Edits to a minibinder against bleomycin resistance protein

Target, bleomycin resistance protein: MTLEIRRTFYPLINCADTAKSMEWLEKAFGFEPVAVHKDDGGKIVHAEMRFDTGLLMFGNGEPGTSALYVAVDDPDAHHDRAKAAGAEIFRELADQDYGSRDYGARDPDGNEWYFGTYRP

Starting binder: SEEEVLARMRRRFEEALEEEQRHAEEHGKDKEILRMFRKQFNAQMNAGPPPEMAEEMVDELIEFMSAMMS

Here is the predicted structure of the unmutated complex.
Amino acid sequence: MTLEIRRTFYPLINCADTAKSMEWLEKAFGFEPVAVHKDDGGKIVHAEMRFDTGLLMFGNGEPGTSALYVAVDDPDAHHDRAKAAGAEIFRELADQDYGSRDYGARDPDGNEWYFGTYRP
Amino acid sequence: SEEEVLARMRRRFEEALEEEQRHAEEHGKDKEILRMFRKQFNAQMNAGPPPEMAEEMVDELIEFMSAMMS
Repeated sequence: MTLEIRRTFYPLINCADTAKSMEWLEKAFGFEPVAVHKDDGGKIVHAEMRFDTGLLMFGNGEPGTSALYVAVDDPDAHHDRAKAAGAEIFRELADQDYGSRDYGARDPDGNEWYFGTYRP
Repeated sequence: SEEEVLARMRRRFEEALEEEQRHAEEHGKDKEILRMFRKQFNAQMNAGPPPEMAEEMVDELIEFMSAMMS
């Protein structure tokens, strides 16, 4: 039986165009859309994406101002996928002194993402 | 009030972050990851969370930050 992790809060990011960002994040980072709710005018008012056991939400704040850490089992393959999709690598893939192999990528809106093997 | 709770959470996070920055400088540790925690905190708080959610979020972020930097 698979136990889903339930959290009190979920991380969010802010994007200029949520629909475009969801497509890019799926391509570049392997996130999967799990909920999209639109108003009468077709504007997305709530959206969620999943990666592994984590859930990501989209906020209504200023685009490109967020940063998140995401645990990944294979940061090398993940890094290569992200780079091929056009992500800006601002932190080179490397082993860190806190016991993680990680890299940092910036999405098209400027949100900063850290992907690594460290799991608290 | 809700505004007072959120203001306390901002002060609490900033104090914890300053402590981790000082610890990182003393031990020559990676400080770039601390910038990630600050940006995540600011983005989440600017979304205007309910006070209870803000308190739990701050607890979790401080704990994660402290564990990573230990």

All structures and binding effects described here come from computation rather than measurement.

Variant 1. The p.Ala47Gly variant is predicted to associate with the target less readily than the baseline, initially the starting binder. Binder Ala47, in helix 2, only grazes target Leu12, and glycine keeps no stable contact. Losing the methyl group may cost that small contact or loosen the helix, since glycine makes the backbone more flexible. The edit is not retained.

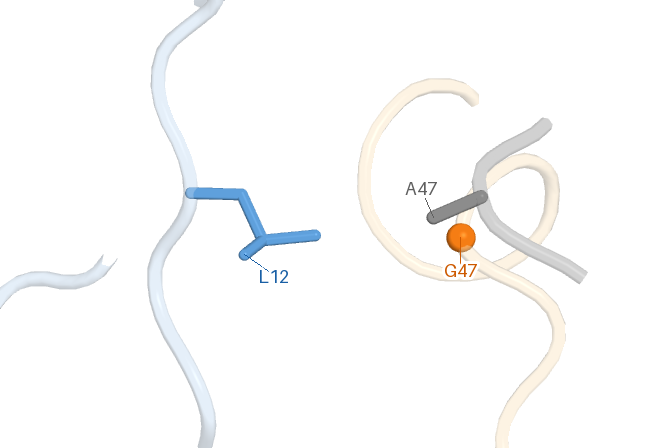
The p.Ala47Gly site beside target Leu12, with the old side chain in gray, the new residue in orange and target residues in blue. Throughout, dashed lines are the polar contacts of just the one model drawn; only those that persist from model to model count as bonds in the text.

Variant 2. If the binder takes on p.Met68Asp, its engagement with the target is expected to be severely impaired. Binder Met68, in helix 3, lies against target Tyr69, Tyr98 and Tyr118; with aspartate, the binder cannot be placed reliably. A short, charged side chain is probably costly to strip of water among these aromatic rings. The baseline keeps methionine.

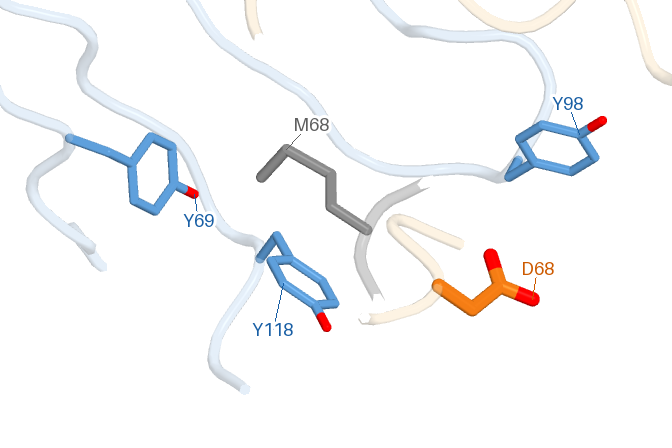
The p.Met68Asp edit among target Tyr69, Tyr98 and Tyr118.

Variant 3. As a result of p.Asp30Leu + p.Gln40Leu + p.Ala67Val, much predicted affinity is lost. In the baseline, binder loop residue Asp30 forms a salt bridge with target Arg91, binder Gln40 rests on target Leu68, and binder Ala67 brushes target Tyr118. The variant has no dependable binding geometry. Leucine cannot preserve the salt bridge, but the edits' separate effects are unresolved, and none is kept.

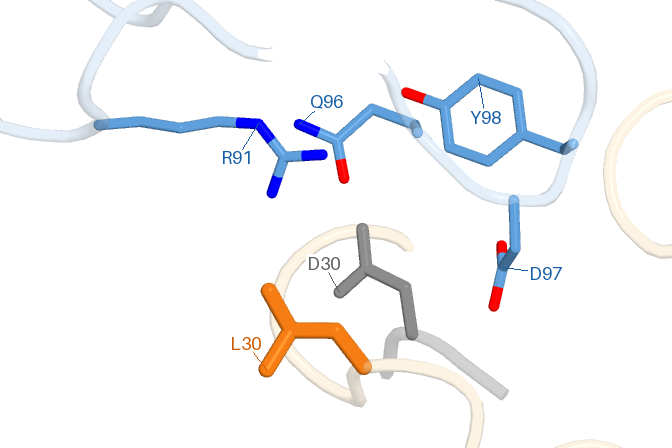
The p.Asp30Leu edit near target Arg91, Gln96, Asp97 and Tyr98, superimposed on the earlier design's pose.

Variant 4. If the binder undergoes p.Phe64Trp, its complex is predicted to form far less readily. Binder Phe64, in helix 3, sits against target Tyr69, Tyr118 and Pro120, whereas tryptophan meets only Tyr69 and Pro120. Binder Gln44 also loses its packing against target Pro11 and Leu12 and its hydrogen bond to the Leu12 backbone. The larger ring may shift the binder enough to disturb helix 2. The baseline stands.

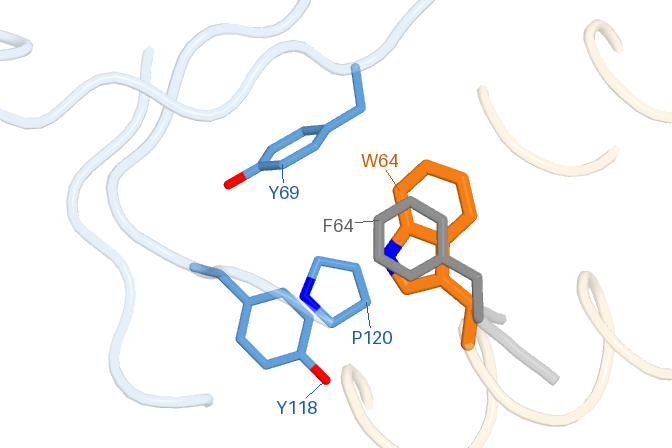
The p.Phe64Trp edit with target Tyr69, Tyr118 and Pro120.

Variant 5. In the p.Ala67Tyr variant, modelled binding is much weaker than in the baseline. Tyrosine at this helix 3 position packs against target Tyr118, which alanine scarcely reaches. However, binder Gln44 loses its hydrogen bond to the backbone of target Tyr10, and binder Met68 leaves target Tyr69. The added bulk appears to buy local contact at the expense of the wider fit, and the edit is dropped.

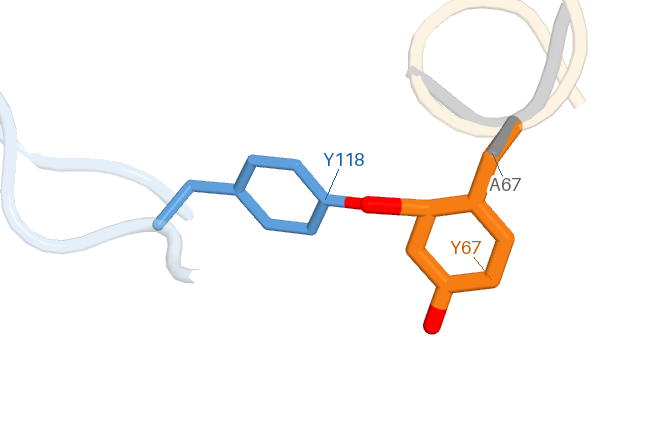
The p.Ala67Tyr edit beside target Tyr118.

Variant 6. The p.Asp30Gly + p.Glu32Gly + p.Met36Leu variant is predicted to associate far less readily than the baseline. Binder Asp30 and Glu32 both pair with target Arg91, while binder Met36, in helix 2, nestles against target strand residues Ala67, Leu68, Tyr69 and Tyr114. No reliable arrangement emerges for the variant. Lost charges, added flexibility and leucine's branched shape could each contribute. The baseline is unchanged.

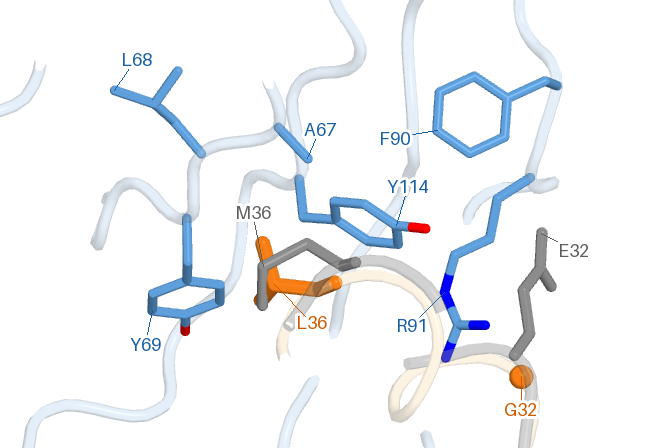
The p.Glu32Gly + p.Met36Leu edits with target Ala67, Leu68, Tyr69, Phe90, Arg91 and Tyr114.

Variant 7. If the binder takes on p.Met53Glu, its engagement is expected to be enhanced. At this helix 3 position, methionine and glutamate alike only skim target Thr8, so the contacts do not explain the gain. A charged side chain may simply suit a peripheral site better than a hydrophobic one. This variant becomes the baseline.

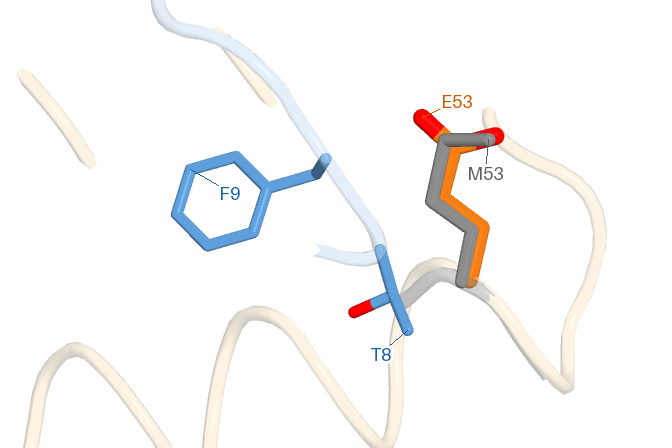
The p.Met53Glu edit near target Thr8 and Phe9.

Variant 8. With p.Asp30Tyr + p.Arg35Phe + p.Met36Thr, computed affinity falls sharply. Binder Arg35, in helix 2, forms a salt bridge with target Glu112 but lies near the like charge of target Arg106. Phenylalanine removes both attraction and repulsion, tyrosine lacks the charge that pairs with target Arg91, and threonine has less reach than methionine. The variant's placement is uncertain, no single edit can be blamed, and none is retained.

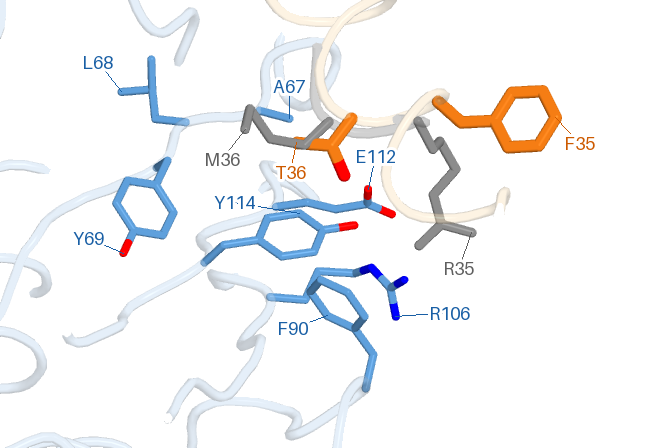
The p.Arg35Phe + p.Met36Thr edits near target Tyr69, Arg106, Glu112 and Tyr114, superimposed on the earlier design's pose.

Variant 9. If the binder undergoes p.Glu32Lys + p.Gln44Glu + p.Ala47Leu, its complex is predicted to form much less readily. The new contacts cannot be assigned with confidence. Lysine would bring a positive charge to target Arg91, and leucine adds bulk near target Leu12. Binder Gln44 hydrogen-bonds to the backbone of target Tyr10 and Leu12, an arrangement that glutamate, lacking the amide donor, probably cannot reproduce. Any of these changes could be responsible, and all are discarded.

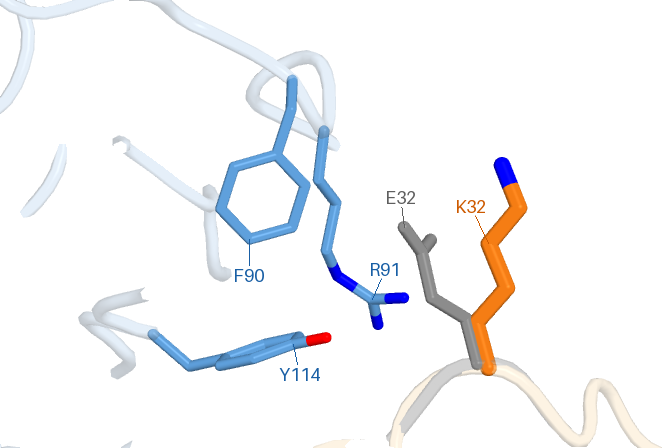
The p.Glu32Lys edit near target Phe90, Arg91 and Tyr114, superimposed on the earlier design's pose.

Variant 10. In the p.Arg35Trp + p.Met36Tyr + p.Ala67Leu variant, predicted binding is far weaker than in the baseline. The old side chains supply a salt bridge to target Glu112, packing on the target's strands and a faint contact with target Tyr118, respectively. The variant finds no well-defined position, perhaps through crowding by the bulkier replacements or loss of the charge pair. The baseline stays.

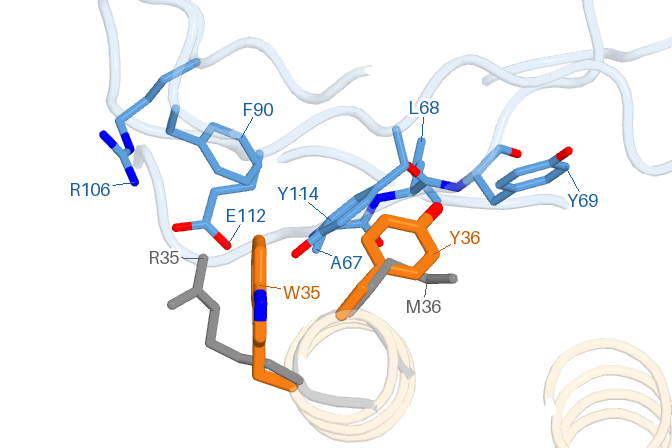
The p.Arg35Trp + p.Met36Tyr edits near target Tyr69, Arg106, Glu112 and Tyr114, superimposed on the earlier design's pose.

Variant 11. The p.Met36Ala + p.Lys39Asn + p.Phe64Leu variant is expected to associate much less readily than the baseline. Binder Lys39, in helix 2, lies along target Ala67 and forms a salt bridge with target Glu112, which neutral asparagine cannot do. The other edits shrink side chains that both meet target Tyr69. No trustworthy complex results, plausibly because packing and charge pairing are reduced together. None of the edits is kept.

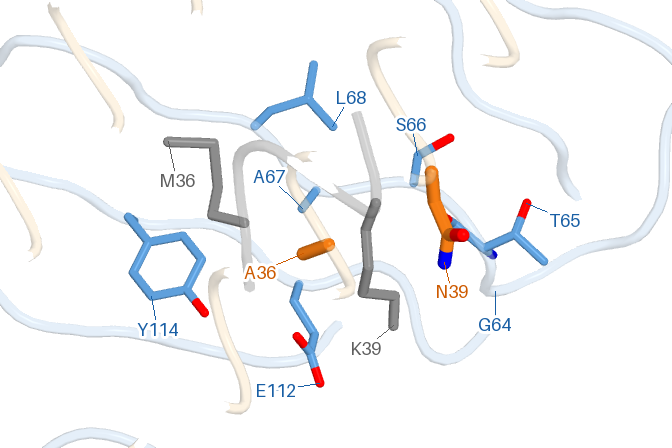
The p.Met36Ala + p.Lys39Asn edits with target Ser66, Ala67, Leu68, Glu112 and Tyr114.

Variant 12. If the binder takes on p.Gln40Met, its engagement is predicted to be greatly impaired. Methionine at this helix 2 position keeps glutamine's contact with target Leu68 and adds target Ala67. A turn along the helix, however, binder Gln44 loses both its packing and its backbone hydrogen bond with target Leu12. That loss seems to outweigh the extra nonpolar contact. The baseline keeps glutamine.

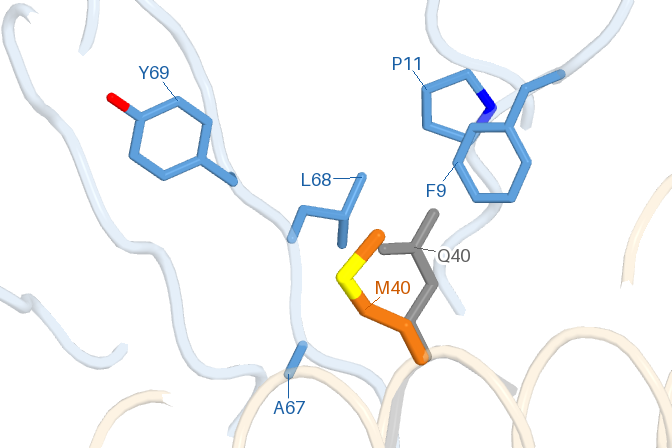
The p.Gln40Met edit with target Phe9, Pro11, Ala67, Leu68 and Tyr69.

Variant 13. As a result of p.Ala43Val + p.Asn46Asp + p.Met68Ile, predicted affinity is gained. In helix 2, binder Ala43 meets only target Ser66, whereas valine also reaches target Leu12 and Thr65. Binder position 46 has no lasting contact before or after. Binder Met68 touches target Tyr69 and Tyr118 in this baseline, and isoleucine instead touches Tyr98 and Tyr118. Binder Gln44 gives up a contact with target Phe9. Fuller packing by valine is a plausible contributor, although no variant isolates it. All three edits enter the baseline.

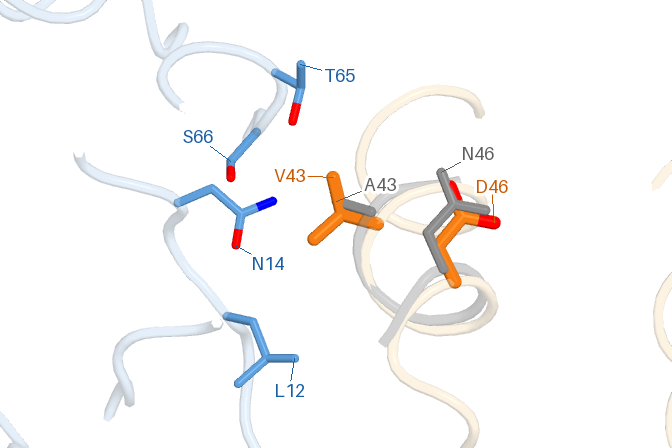
The p.Ala43Val + p.Asn46Asp edits with target Leu12, Asn14, Thr65 and Ser66.

Variant 14. If the binder undergoes p.Lys39His, its complex is expected to form far less readily. Lysine's packing against target Ala67 and Glu112, and its salt bridge to the latter, give way to an uncertain binding mode. Histidine is shorter and mostly uncharged at neutral pH, which suggests that this site needs lysine's reach, its charge or both. The edit is not retained.

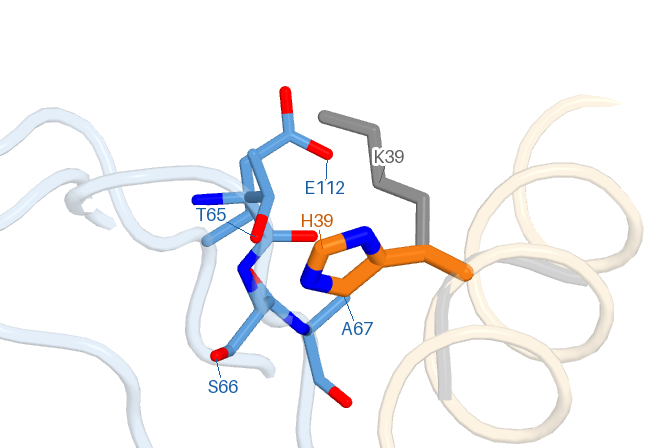
The p.Lys39His edit near target Thr65, Ser66, Ala67 and Glu112, superimposed on the earlier design's pose.

Variant 15. In the p.Met57Tyr variant, modelled binding is weaker than in the baseline. Both side chains reach from helix 3 to target Phe9. Elsewhere, binder Glu32 gains contact with target Phe90 and binder Gln44 with target Phe9, while binder Val43 leaves target Thr65 and binder Glu60 leaves target Phe9. The rigid ring may redistribute packing unfavorably, though these mixed changes do not clearly explain the result. The baseline stands.

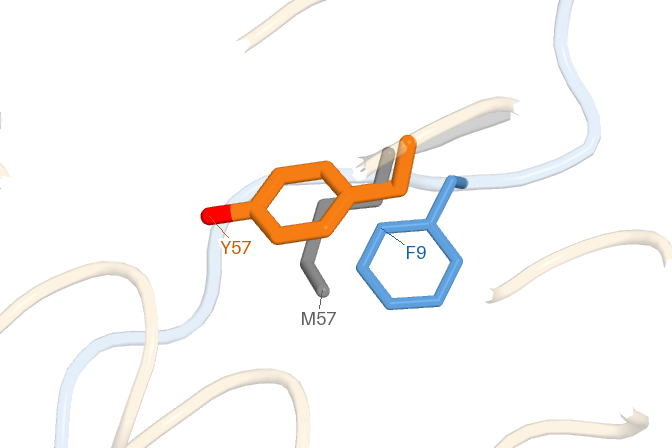
The p.Met57Tyr edit beside target Phe9.

Variant 16. The p.Phe64Ile variant is predicted to associate far less readily than the baseline. Isoleucine holds on to target Pro120 but loses target Tyr69 and Tyr118, and binder Glu53 loses the contact it now makes with target Phe9. Together with the tryptophan result, this suggests that the site depends on the size and flat shape of the phenyl ring as well as its hydrophobicity. The edit is dropped.

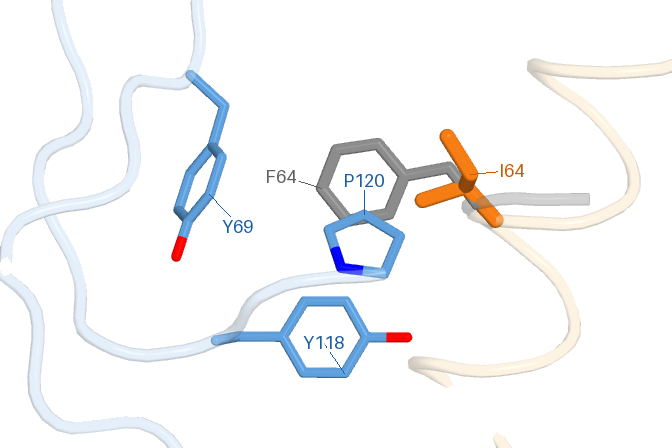
The p.Phe64Ile edit with target Tyr69, Tyr118 and Pro120.

The best design overall is variant 13, which carries p.Ala43Val + p.Asn46Asp + p.Met53Glu + p.Met68Ile and is predicted to bind far better than the starting binder.

Final binder: SEEEVLARMRRRFEEALEEEQRHAEEHGKDKEILRMFRKQFNVQMDAGPPPEEAEEMVDELIEFMSAIMS

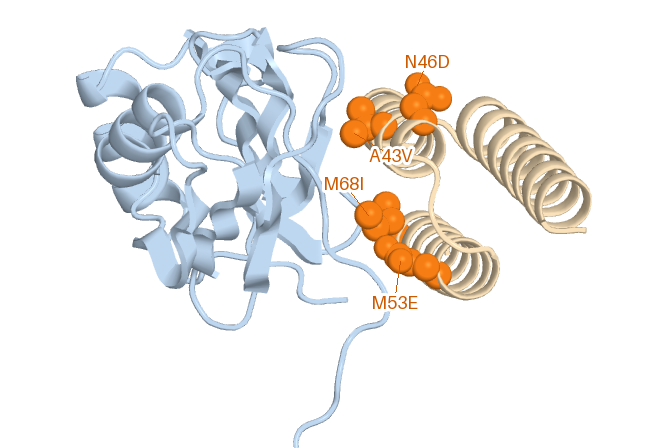
The whole final complex, with the target in pale blue, the binder in pale orange and side chains that differ from the start as orange spheres.

The predictions favor a binder that presents closely fitted nonpolar side chains from helices 2 and 3. Binder position 64 does best as phenylalanine, against target Tyr69, Tyr118 and Pro120. Binder position 68 accepts methionine or isoleucine among the target's tyrosines, and position 57 prefers methionine to tyrosine beside target Phe9. On helix 2, binder Met36 covers the target's strands and binder Val43 meets its loops, although both positions are varied only alongside other edits.

Around this packing, the favored design keeps complementary polar groups. Binder Gln44 offers an amide to the backbone of target Tyr10 and Leu12, with binder Gln40 retained nearby. Acidic binder Asp30 and Glu32 face target Arg91, and basic binder Arg35 and Lys39 face target Glu112, with the most direct evidence for Lys39. Binder Glu53, Glu56 and Glu60 line the target loop from Arg7 to Phe9. The predictions argue against removing these charge pairs and against aspartate at binder position 68, glycine at 47, and tryptophan or isoleucine at 64. They also disfavor methionine at binder position 40 and tyrosine at 67, where a new local contact comes with the loss of a hydrogen bond from binder Gln44.